Side-chain edits in a nanobody directed at a barstar domain protein

The binder covered an acidic helical face and an adjoining loop, rich in aromatic residues, on a barstar (barnase inhibitor) domain-containing protein from Alcaligenaceae. All structures here were computed, not measured, and every effect on binding should be read as a prediction drawn from them.

Target sequence: MTRSGLSPLQKQLQRGGVLDSSAHAPDALADAAREQGLAFFSADCDRARSRSAAMRAIAKAVDFPEFFGGSFDALYDCLCDTVLDQKGGVVLWLEKLHSGDPALKDDAKRIETVCGDVADFAKENGRVFAFAISHAGRHPDPVPGEAQSWSATGGD

Starting nanobody (VHH) sequence: QVQLQESGGGLVQAGGSLRLSCAASGRPDESRPWGWFRQAPGKEREFVAAIFGFRHGTNYADSVKGRFTISRDNAKNTVYLQMNSLKPEDTAVYYCAAAEKIKKRSPELYWGQGTQVTVSS

Predicted starting complex, target first:
């Protein structure tokens, strides 16, 4: 590590794109982002059991408008707008996104794809977007021994 | 300041269609989010549809999904609401709105004057 050059993490942030969440603590990413003039956001996704709940967690963390609506195209637009409003760009940490839960597996992949597209957009506009996803497994059943009856599949 | 002017309202029979337009003053802004809202007599103004700037991501109220389509023409600084399969409960004054930025939870909105849509049974 040299003071005359960027650390390996700093170089990775400047490149943008996906970061290995197992290699970095969110506090360390926040400190590195601050040192490089990047905004840092952390979305707590641990309690999200559906696409709309995950989208609301991201929207709350980054402060999207209430009419955001939670579509993947709207997620892209709102993140791109956030990147353009930051001097150097954005680092986004998604805490405990339950990618291992069948209810979220496909949505988690689509969220990751959108974030990758935002990173490409940021680079084209002279900004950084870097992101990390702390993946989690299946959610515990909501009621031990009893199935949800009428709305278990009727989420957003 | 952005000034918005709606047009295209009117009287239509149930099952019919209308297309609303909303033109903004000033320079086109490709990143500008737009929305449509409506207010029926004696009711609060309610969200109808929104469209964002980069991928034109859209959001619709459940009551209009599949029947209404929002679109934008950045060159004309205009947003549209295509309303199909109209029902009497769609009767309202329709307002367009534009945000300056979308990074805030409650962005400052610029509003049009409204255009009346009346759907007869």
């Amino acid at each position: 590590m040299t003071r005359s050059g960027l650390s390996p993490l700093q170089k990775q942030l400047q490149r943008g794109g996906v970061l290995d969440s197992s290699a970095h603590a969110p506090d360390a990413l926040a400190d590195a982002a601050r040192e490089q003039g990047l905004a840092f956001f952390s979305a707590d996704c641990d309690r999200a059991r559906s696409r709309s709940a995950a989208m609301r967690a991201i929207a709350k963390a980054v402060d999207f408008p209430e009419f955001f609506g939670g579509s993947f195209d709207a997620l892209y637009d709102c993140l791109c707008d956030t990147v353009l409003d930051q001097k150097g760009g954005v680092v986004l940490w998604l805490e405990k996104l339950h990618s291992g839960d069948p209810a979220l597996k496909d949505d988690a992949k689509r969220i990751e794809t959108v974030c990758g597209d935002v990173a490409d957009f940021a680079k084209e506009n002279g900004r950084v977007f870097a992101f990390a996803i702390s993946h989690a497994g299946r959610h515990p059943d909501p009621v031990p021994g009893e199935a949800q009856s009428w709305s278990a599949t009727g989420g957003d | 300041q952005v000034q918005l002017q709606e047009s295209g309202g009117g009287l239509v029979q149930a099952g019919g269609s209308l297309r609303l337009s909303c033109a903004a003053s000033g320079r086109p802004d490709e990143s500008r989010p737009w929305g449509w809202f409506r207010q029926a007599p004696g009711k609060e103004r309610e969200f109808v549809a929104a469209i964002f700037g980069f991928r034109h991501g859209t959001n619709y109220a459940d009551s209009v999904k599949g029947r209404f389509t929002i679109s934008r023409d950045n060159a004309k600084n205009t947003v549209y609401l295509q309303m199909n399969s109209l029902k009497p409960e769609d009767t309202a004054v329709y307002y367009c709105a534009a945000a300056e930025k979308i990074k805030k939870r409650s962005p400052e909105l610029y509003w049009g004057q409204g255009t009346q849509v009346t759907v007869s049974s």

Numbering is sequential along each chain and follows no antibody scheme. In the starting model, the binder's CDR2 lay against the helix around target D77, with binder R55 reaching target D117. CDR3 ran along the loop from target D63 to F67 and also met target D81 and D85. All edited residues belong to the binder.

Step 1. Variant A99→I, modeled against the target, showed a predicted gain in affinity. In CDR3, alanine had made no steady contact, whereas isoleucine packed on target F67. The longer hydrocarbon probably helped cover that ring, outweighing the loss of a backbone hydrogen bond from binder I102 to target D81. The edit was carried forward.

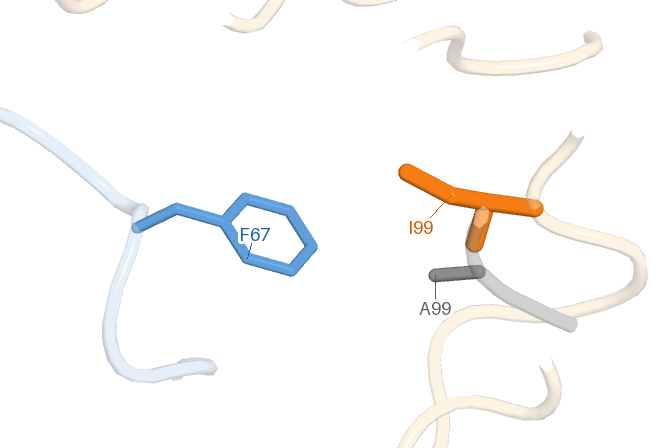
A99→I beside target F67, with the old side chain in gray, the new one in orange and target residues in blue. Dashes in these pictures mark polar contacts in a single prediction; the text counts only contacts that most of the models share.

Step 2. The K101→E + R105→H variant was predicted to bind worse than the best design so far. Neither residue at CDR3 position 101 made steady contact in this comparison, while H105 replaced packing on target D63 with a backbone hydrogen bond. Elsewhere, binder R55 stopped packing on target D117. Removing positive charge beside an acidic surface may have been costly, but the edits were not separated. Both were dropped.

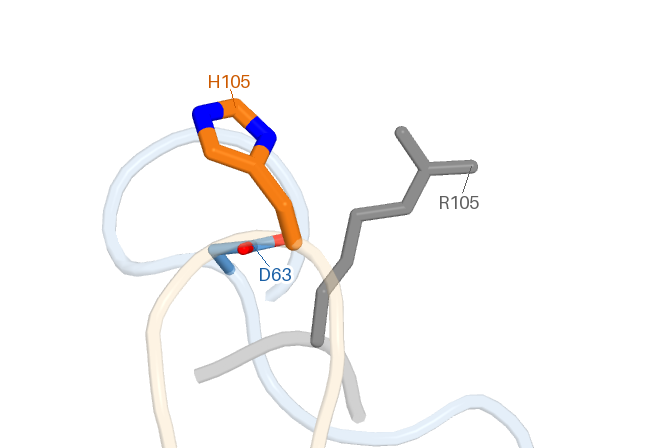
R105→H beside target D63.

Step 3. Introduced into CDR2, F52→I compromised the computed affinity. Phenylalanine had spanned target F67, A74, D77 and C78, but isoleucine reached only F67 and D77. A broad, flat ring apparently bridged loop and helix better than a shorter, branched chain. F52 was retained.

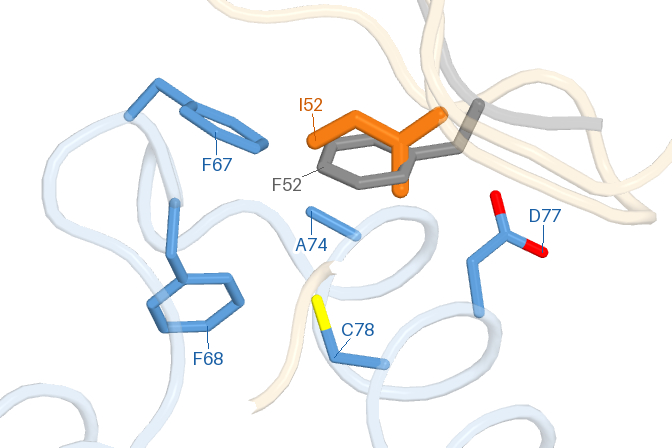
F52→I among target F67, F68, A74, D77 and C78.

Step 4. Predicted affinity after R55→H was sharply reduced. This CDR2 arginine had packed on target D73, Y76 and D117, formed a salt bridge with D117 and hydrogen-bonded through its backbone to D77. The variant could not be placed reliably on the target. Histidine, shorter and mostly uncharged, probably could not sustain the salt bridge. R55 stayed.

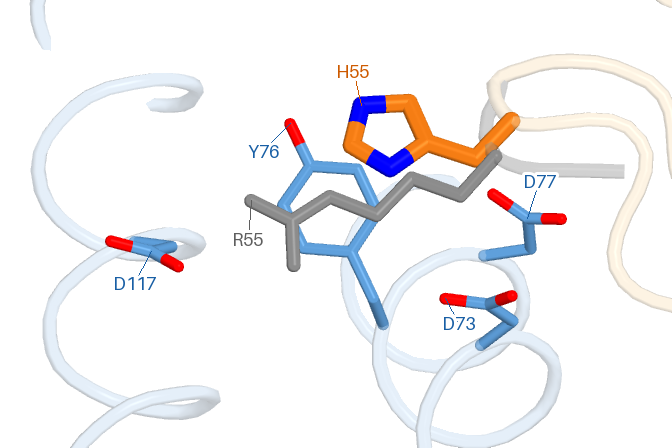
R55→H with target D73, Y76, D77 and D117.

Step 5. Variant R105→N showed essentially no change in predicted affinity. Arginine had packed on target D63; asparagine did so too and added side-chain and backbone hydrogen bonds, while binder P107 lost contact with target F67. Positive charge at this CDR3 position thus appeared dispensable. The edit was not adopted.

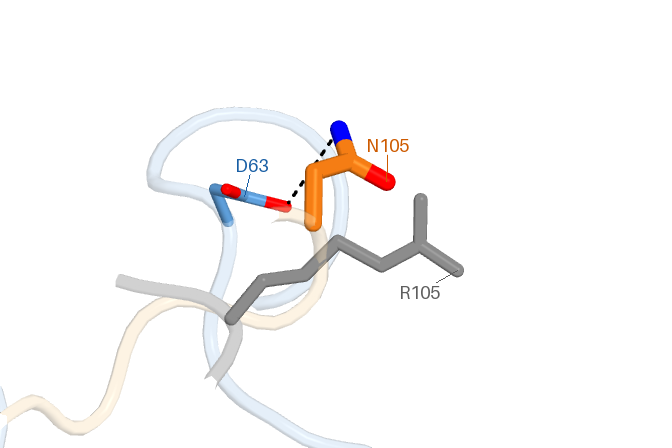
R105→N beside target D63.

Step 6. The G53→I + N59→T variant was modeled as a far worse binder than the best design so far. In CDR2, G53 had only grazed target D77, whereas N59 had hydrogen-bonded to the backbone of target F67 and packed on F68 and G69. No dependable complex emerged. Threonine may have been too short to reach that backbone, although an effect of I53 could not be excluded. Neither edit was kept.

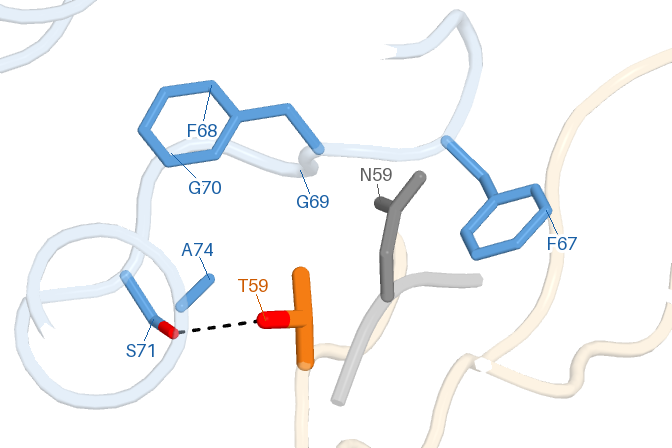
N59→T near target F67, F68, G69, G70, S71 and A74.

Step 7. Introduced together, G53→A + R55→K severely compromised the predicted affinity. The binding mode became uncertain, leaving no counterpart to the light contact of G53 with target D77 or the salt bridge of R55 with target D117. Lysine preserves the charge but lacks arginine's flat, hydrogen-bonding guanidinium group, which may have mattered. The share due to alanine was unresolved, and both edits were discarded.

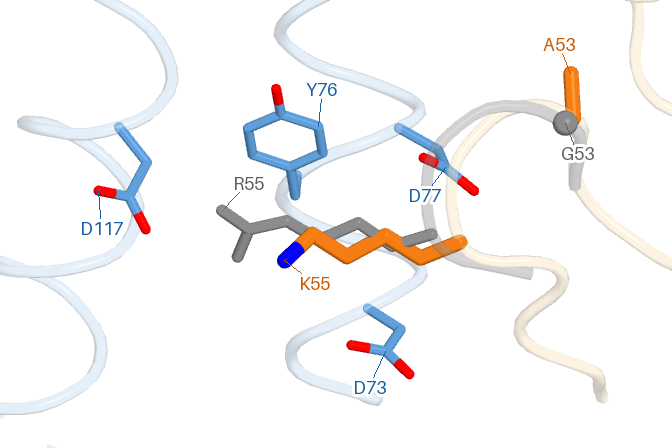
R55→K and G53→A with target D73, Y76, D77 and D117.

Step 8. Computed affinity after F52→R + F54→Y was greatly reduced. F52 had bridged target F67 and the helix, while F54, also in CDR2, had rested on target Y76, D77, C80, D81 and F121. The variant found no convincing position. Both edits brought polar groups to sites previously filled by nonpolar rings, so either could have been responsible. Neither was retained.

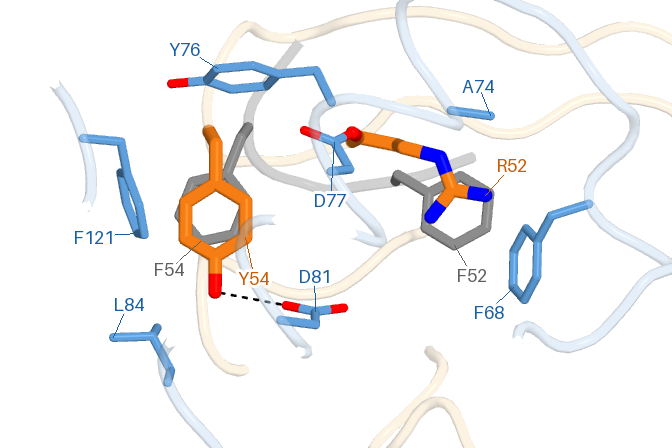
F54→Y and F52→R among target F68, A74, Y76, D77, D81, L84 and F121.

Step 9. Variant I102→L showed a predicted gain in affinity. Isoleucine, in CDR3, had packed on target P65 and D81. Leucine also reached F67 and C78 and restored the backbone hydrogen bond to D81, and binder G53 gained a backbone hydrogen bond to target D77. Although some packing was lost elsewhere, moving the branch outward seemed to fill the space between loop and helix better. The edit was carried forward.

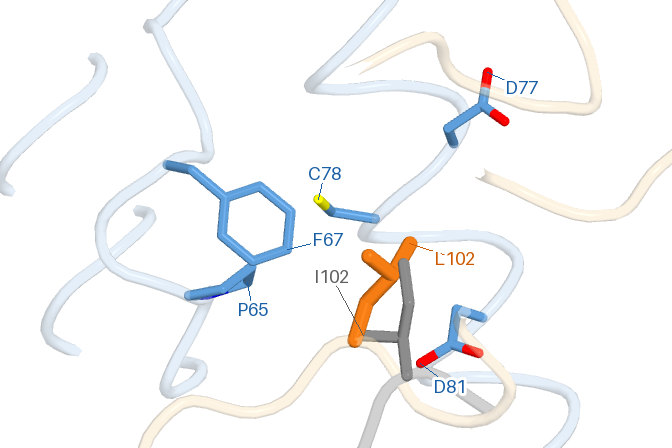
I102→L among target P65, F67, D77, C78 and D81.

Step 10. The K101→Y + K103→L variant was expected to bind far worse than the best design so far. In CDR3, K101 had formed a salt bridge with target D85, and K103 had packed on and hydrogen-bonded to target T82. The variant's placement was unreliable. Uncharged, largely hydrophobic side chains plausibly suited this polar edge poorly, though their separate effects were unknown. Both were dropped.

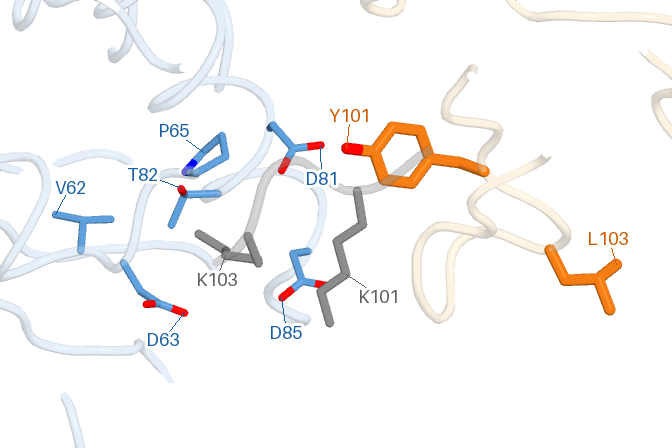
K103→L and K101→Y, laid onto the earlier design's pose, near target V62, D63, P65, D81, T82 and D85.

Step 11. Introduced into the binder, W34→Y + F54→L improved the modeled affinity. Neither residue at CDR1 position 34 contacted the target steadily. L54 reproduced the packing of phenylalanine on target Y76, D77, C80 and F121 and its backbone hydrogen bond to D77. An aromatic ring was therefore not required there, but the contacts did not explain the gain. Both edits were carried forward.

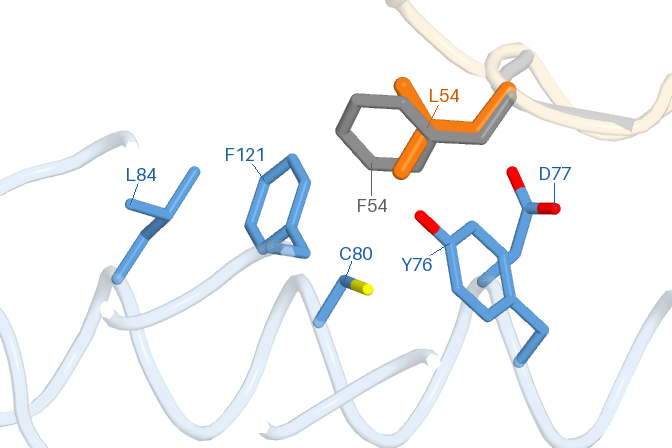
F54→L against target Y76, D77, C80, L84 and F121.

Step 12. Predicted affinity after E108→F was about the same. Neither side chain at this CDR3 position made steady contact. Elsewhere, binder L102 gained packing on target D77, and binder R105 lost its contacts with target D63, including a salt bridge. These shifts may have offset each other. E108 remained.

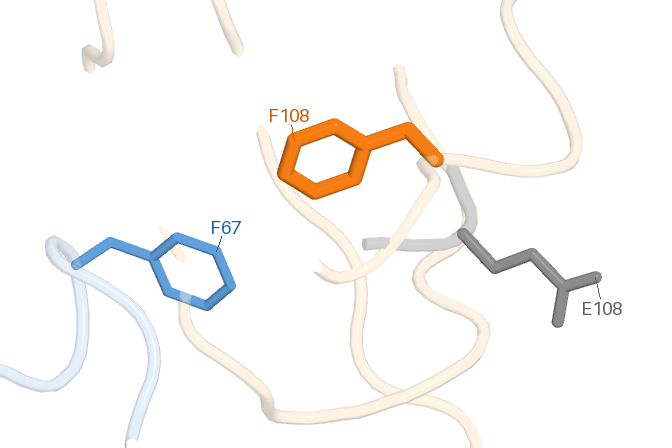
E108→F near target F67, with the old binder laid onto the new pose.

Step 13. Variant K103→N + K104→S + L109→K showed a computed gain in affinity. Within CDR3, K103 had only brushed the target in this comparison, whereas N103 hydrogen-bonded to target D85. S104 gave up the salt bridge to target E66 but preserved the backbone-to-backbone hydrogen bond with D63. K109 grazed target F67, where leucine had made no steady contact. Binder R105 traded its contacts with target D63 for backbone pairing with E66. Short polar side chains may have let the loop settle better, but no single edit could be credited. All were carried forward.

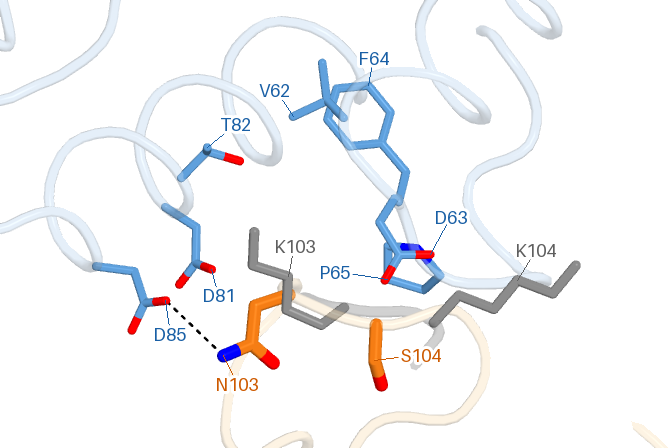
K103→N and K104→S near target V62, D63, F64, P65, D81, T82 and D85.

Step 14. The F52→R + G53→F + R105→F variant was predicted to be a much poorer binder than the best design so far. F52 had packed on target F67, F68, A74, D77 and C78, while the backbones of G53 and R105 had bonded to target D77 and E66, respectively. No trustworthy arrangement replaced these contacts. As in step 8, a charge at the largely nonpolar site of F52 was a plausible but unisolated cause. The set was discarded.

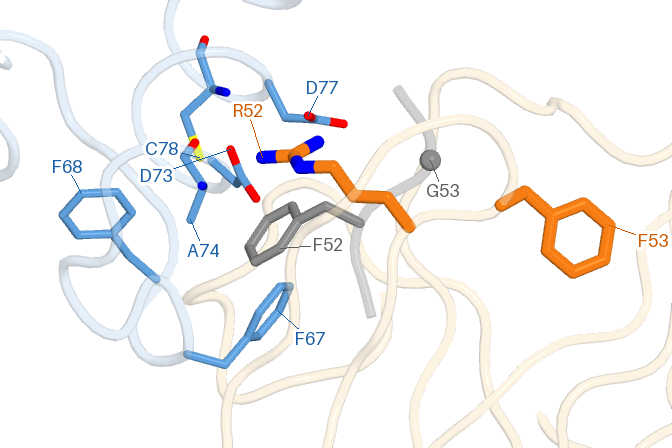
F52→R and G53→F, laid onto the earlier design's pose, among target F67, F68, D73, A74, D77 and C78.

Step 15. Introduced together, R55→Y + K101→R + S104→H greatly weakened predicted binding. Y55 still packed on target D73 and Y76 and kept the backbone bond to D77, but lost all contact with D117. R101 formed salt bridges with target D81 as well as D85, and H104 preserved the backbone pairing with target D63. The missing D117 salt bridge was the likeliest cause, consistent with step 4. None of the edits was kept.

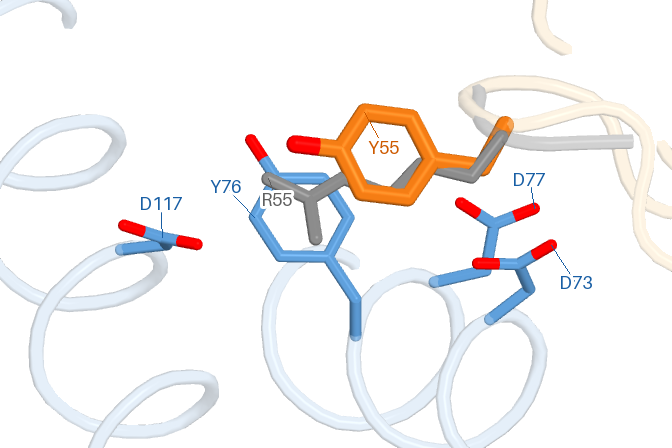
R55→Y with target D73, Y76, D77 and D117.

Step 16. Modeled affinity after E108→F, now made on the design from step 13, was sharply reduced. Unlike glutamate, the ring packed on target F67, but binder S104 and R105 lost their backbone pairing with target D63 and E66. The new contact may have pulled CDR3 out of register. An edit that had been neutral in step 12 was thus costly in a changed loop, and it was dropped.

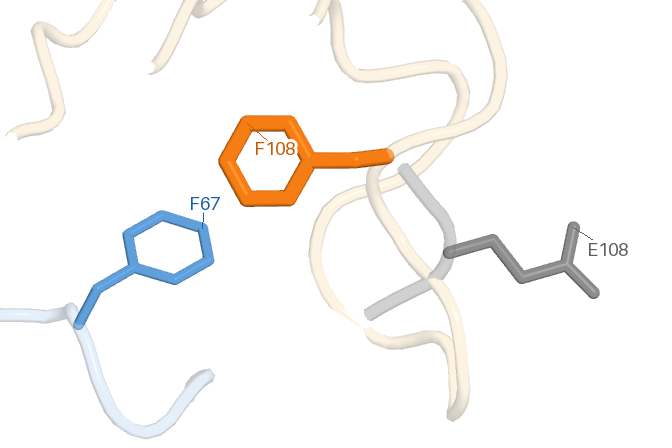
E108→F beside target F67.

Step 17. Variant P33→A + G53→V showed a predicted gain in affinity. In CDR1, A33 packed on target F67, where proline had made no steady contact, and neighboring binder R32 gained a salt bridge with target D81. V53 preserved the backbone hydrogen bond to target D77. Removing proline may have let CDR1 approach the target, although the edits were not separated. Position 53 evidently could accept a side chain, so steps 6, 7 and 14 did not establish a need for glycine. Both edits were carried forward.

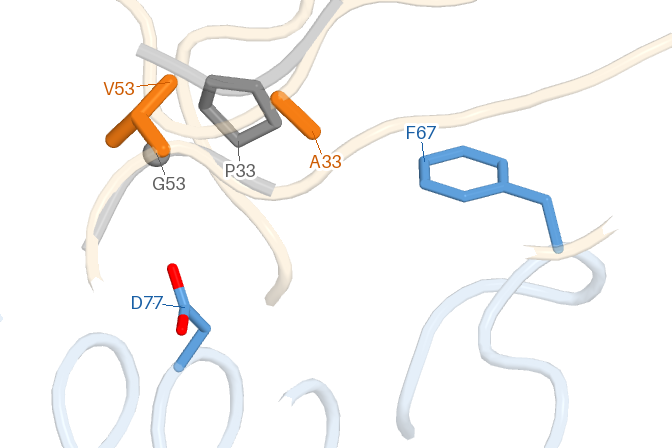
G53→V and P33→A with target F67 and D77.

Step 18. The I99→T + S104→R variant was predicted to bind about as well as the best design so far. T99 still packed on target F67, and R104 maintained the backbone pairing with target D63 without adding a salt bridge. Preserving these contacts probably accounted for the unchanged result. The edits were not adopted.

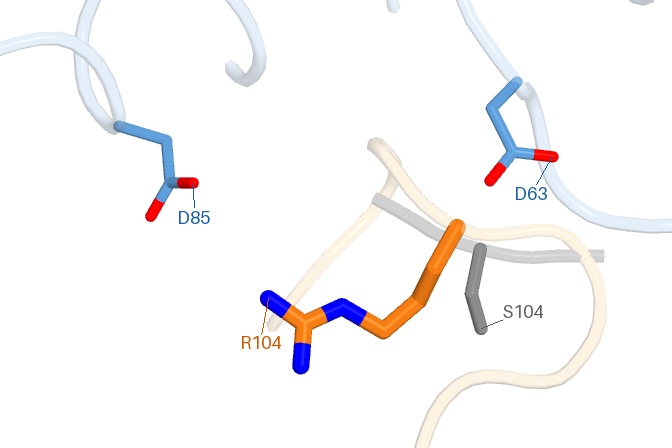
S104→R near target D63 and D85.

The best design overall came from step 17 and carried P33→A + W34→Y + G53→V + F54→L + A99→I + I102→L + K103→N + K104→S + L109→K. Its interface was modeled with confidence, and it was predicted to bind far better than the starting nanobody.

Final sequence: QVQLQESGGGLVQAGGSLRLSCAASGRPDESRAYGWFRQAPGKEREFVAAIFVLRHGTNYADSVKGRFTISRDNAKNTVYLQMNSLKPEDTAVYYCAAIEKLNSRSPEKYWGQGTQVTVSS

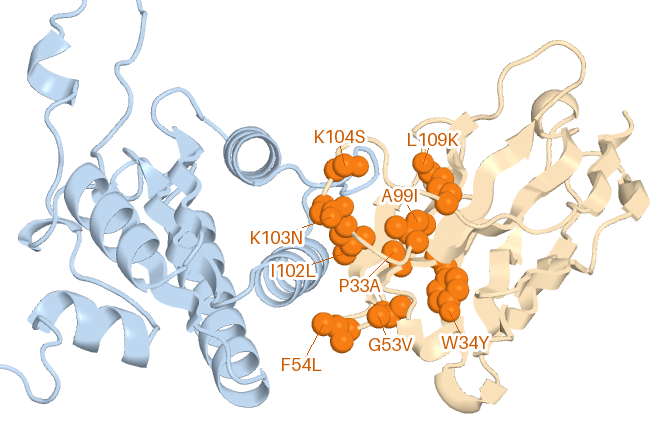
The final complex, with the target in pale blue, the binder in pale orange and side chains that differ from the start as orange spheres.

Overall, the predictions favored nonpolar coverage of target F67, supplied by binder A33, F47, A50, F52, I99, L102 and P107. They preferred phenylalanine at binder position 52 and leucine at 102 to bridge loop and helix, and accepted leucine at 54 against target Y76 and C80. The acidic residues were best met by specific partners: binder R55 with target D117, R32 with D81, and K101 and N103 with D85. Backbone hydrogen bonds completed the interface, joining binder positions 53 to 55 with target D77, 102 with D81, and 104 and 105 with D63 and E66, while binder N59 held the backbone of target F67. Positions 104 and 105 tolerated either short polar or long basic side chains.

The predictions argued against replacing binder R55 or F52 and, less certainly because those edits came in combination, against shortening N59 or removing the positive charge at 101. They also disfavored extra packing on target F67 when it came at the expense of CDR3's backbone pairing.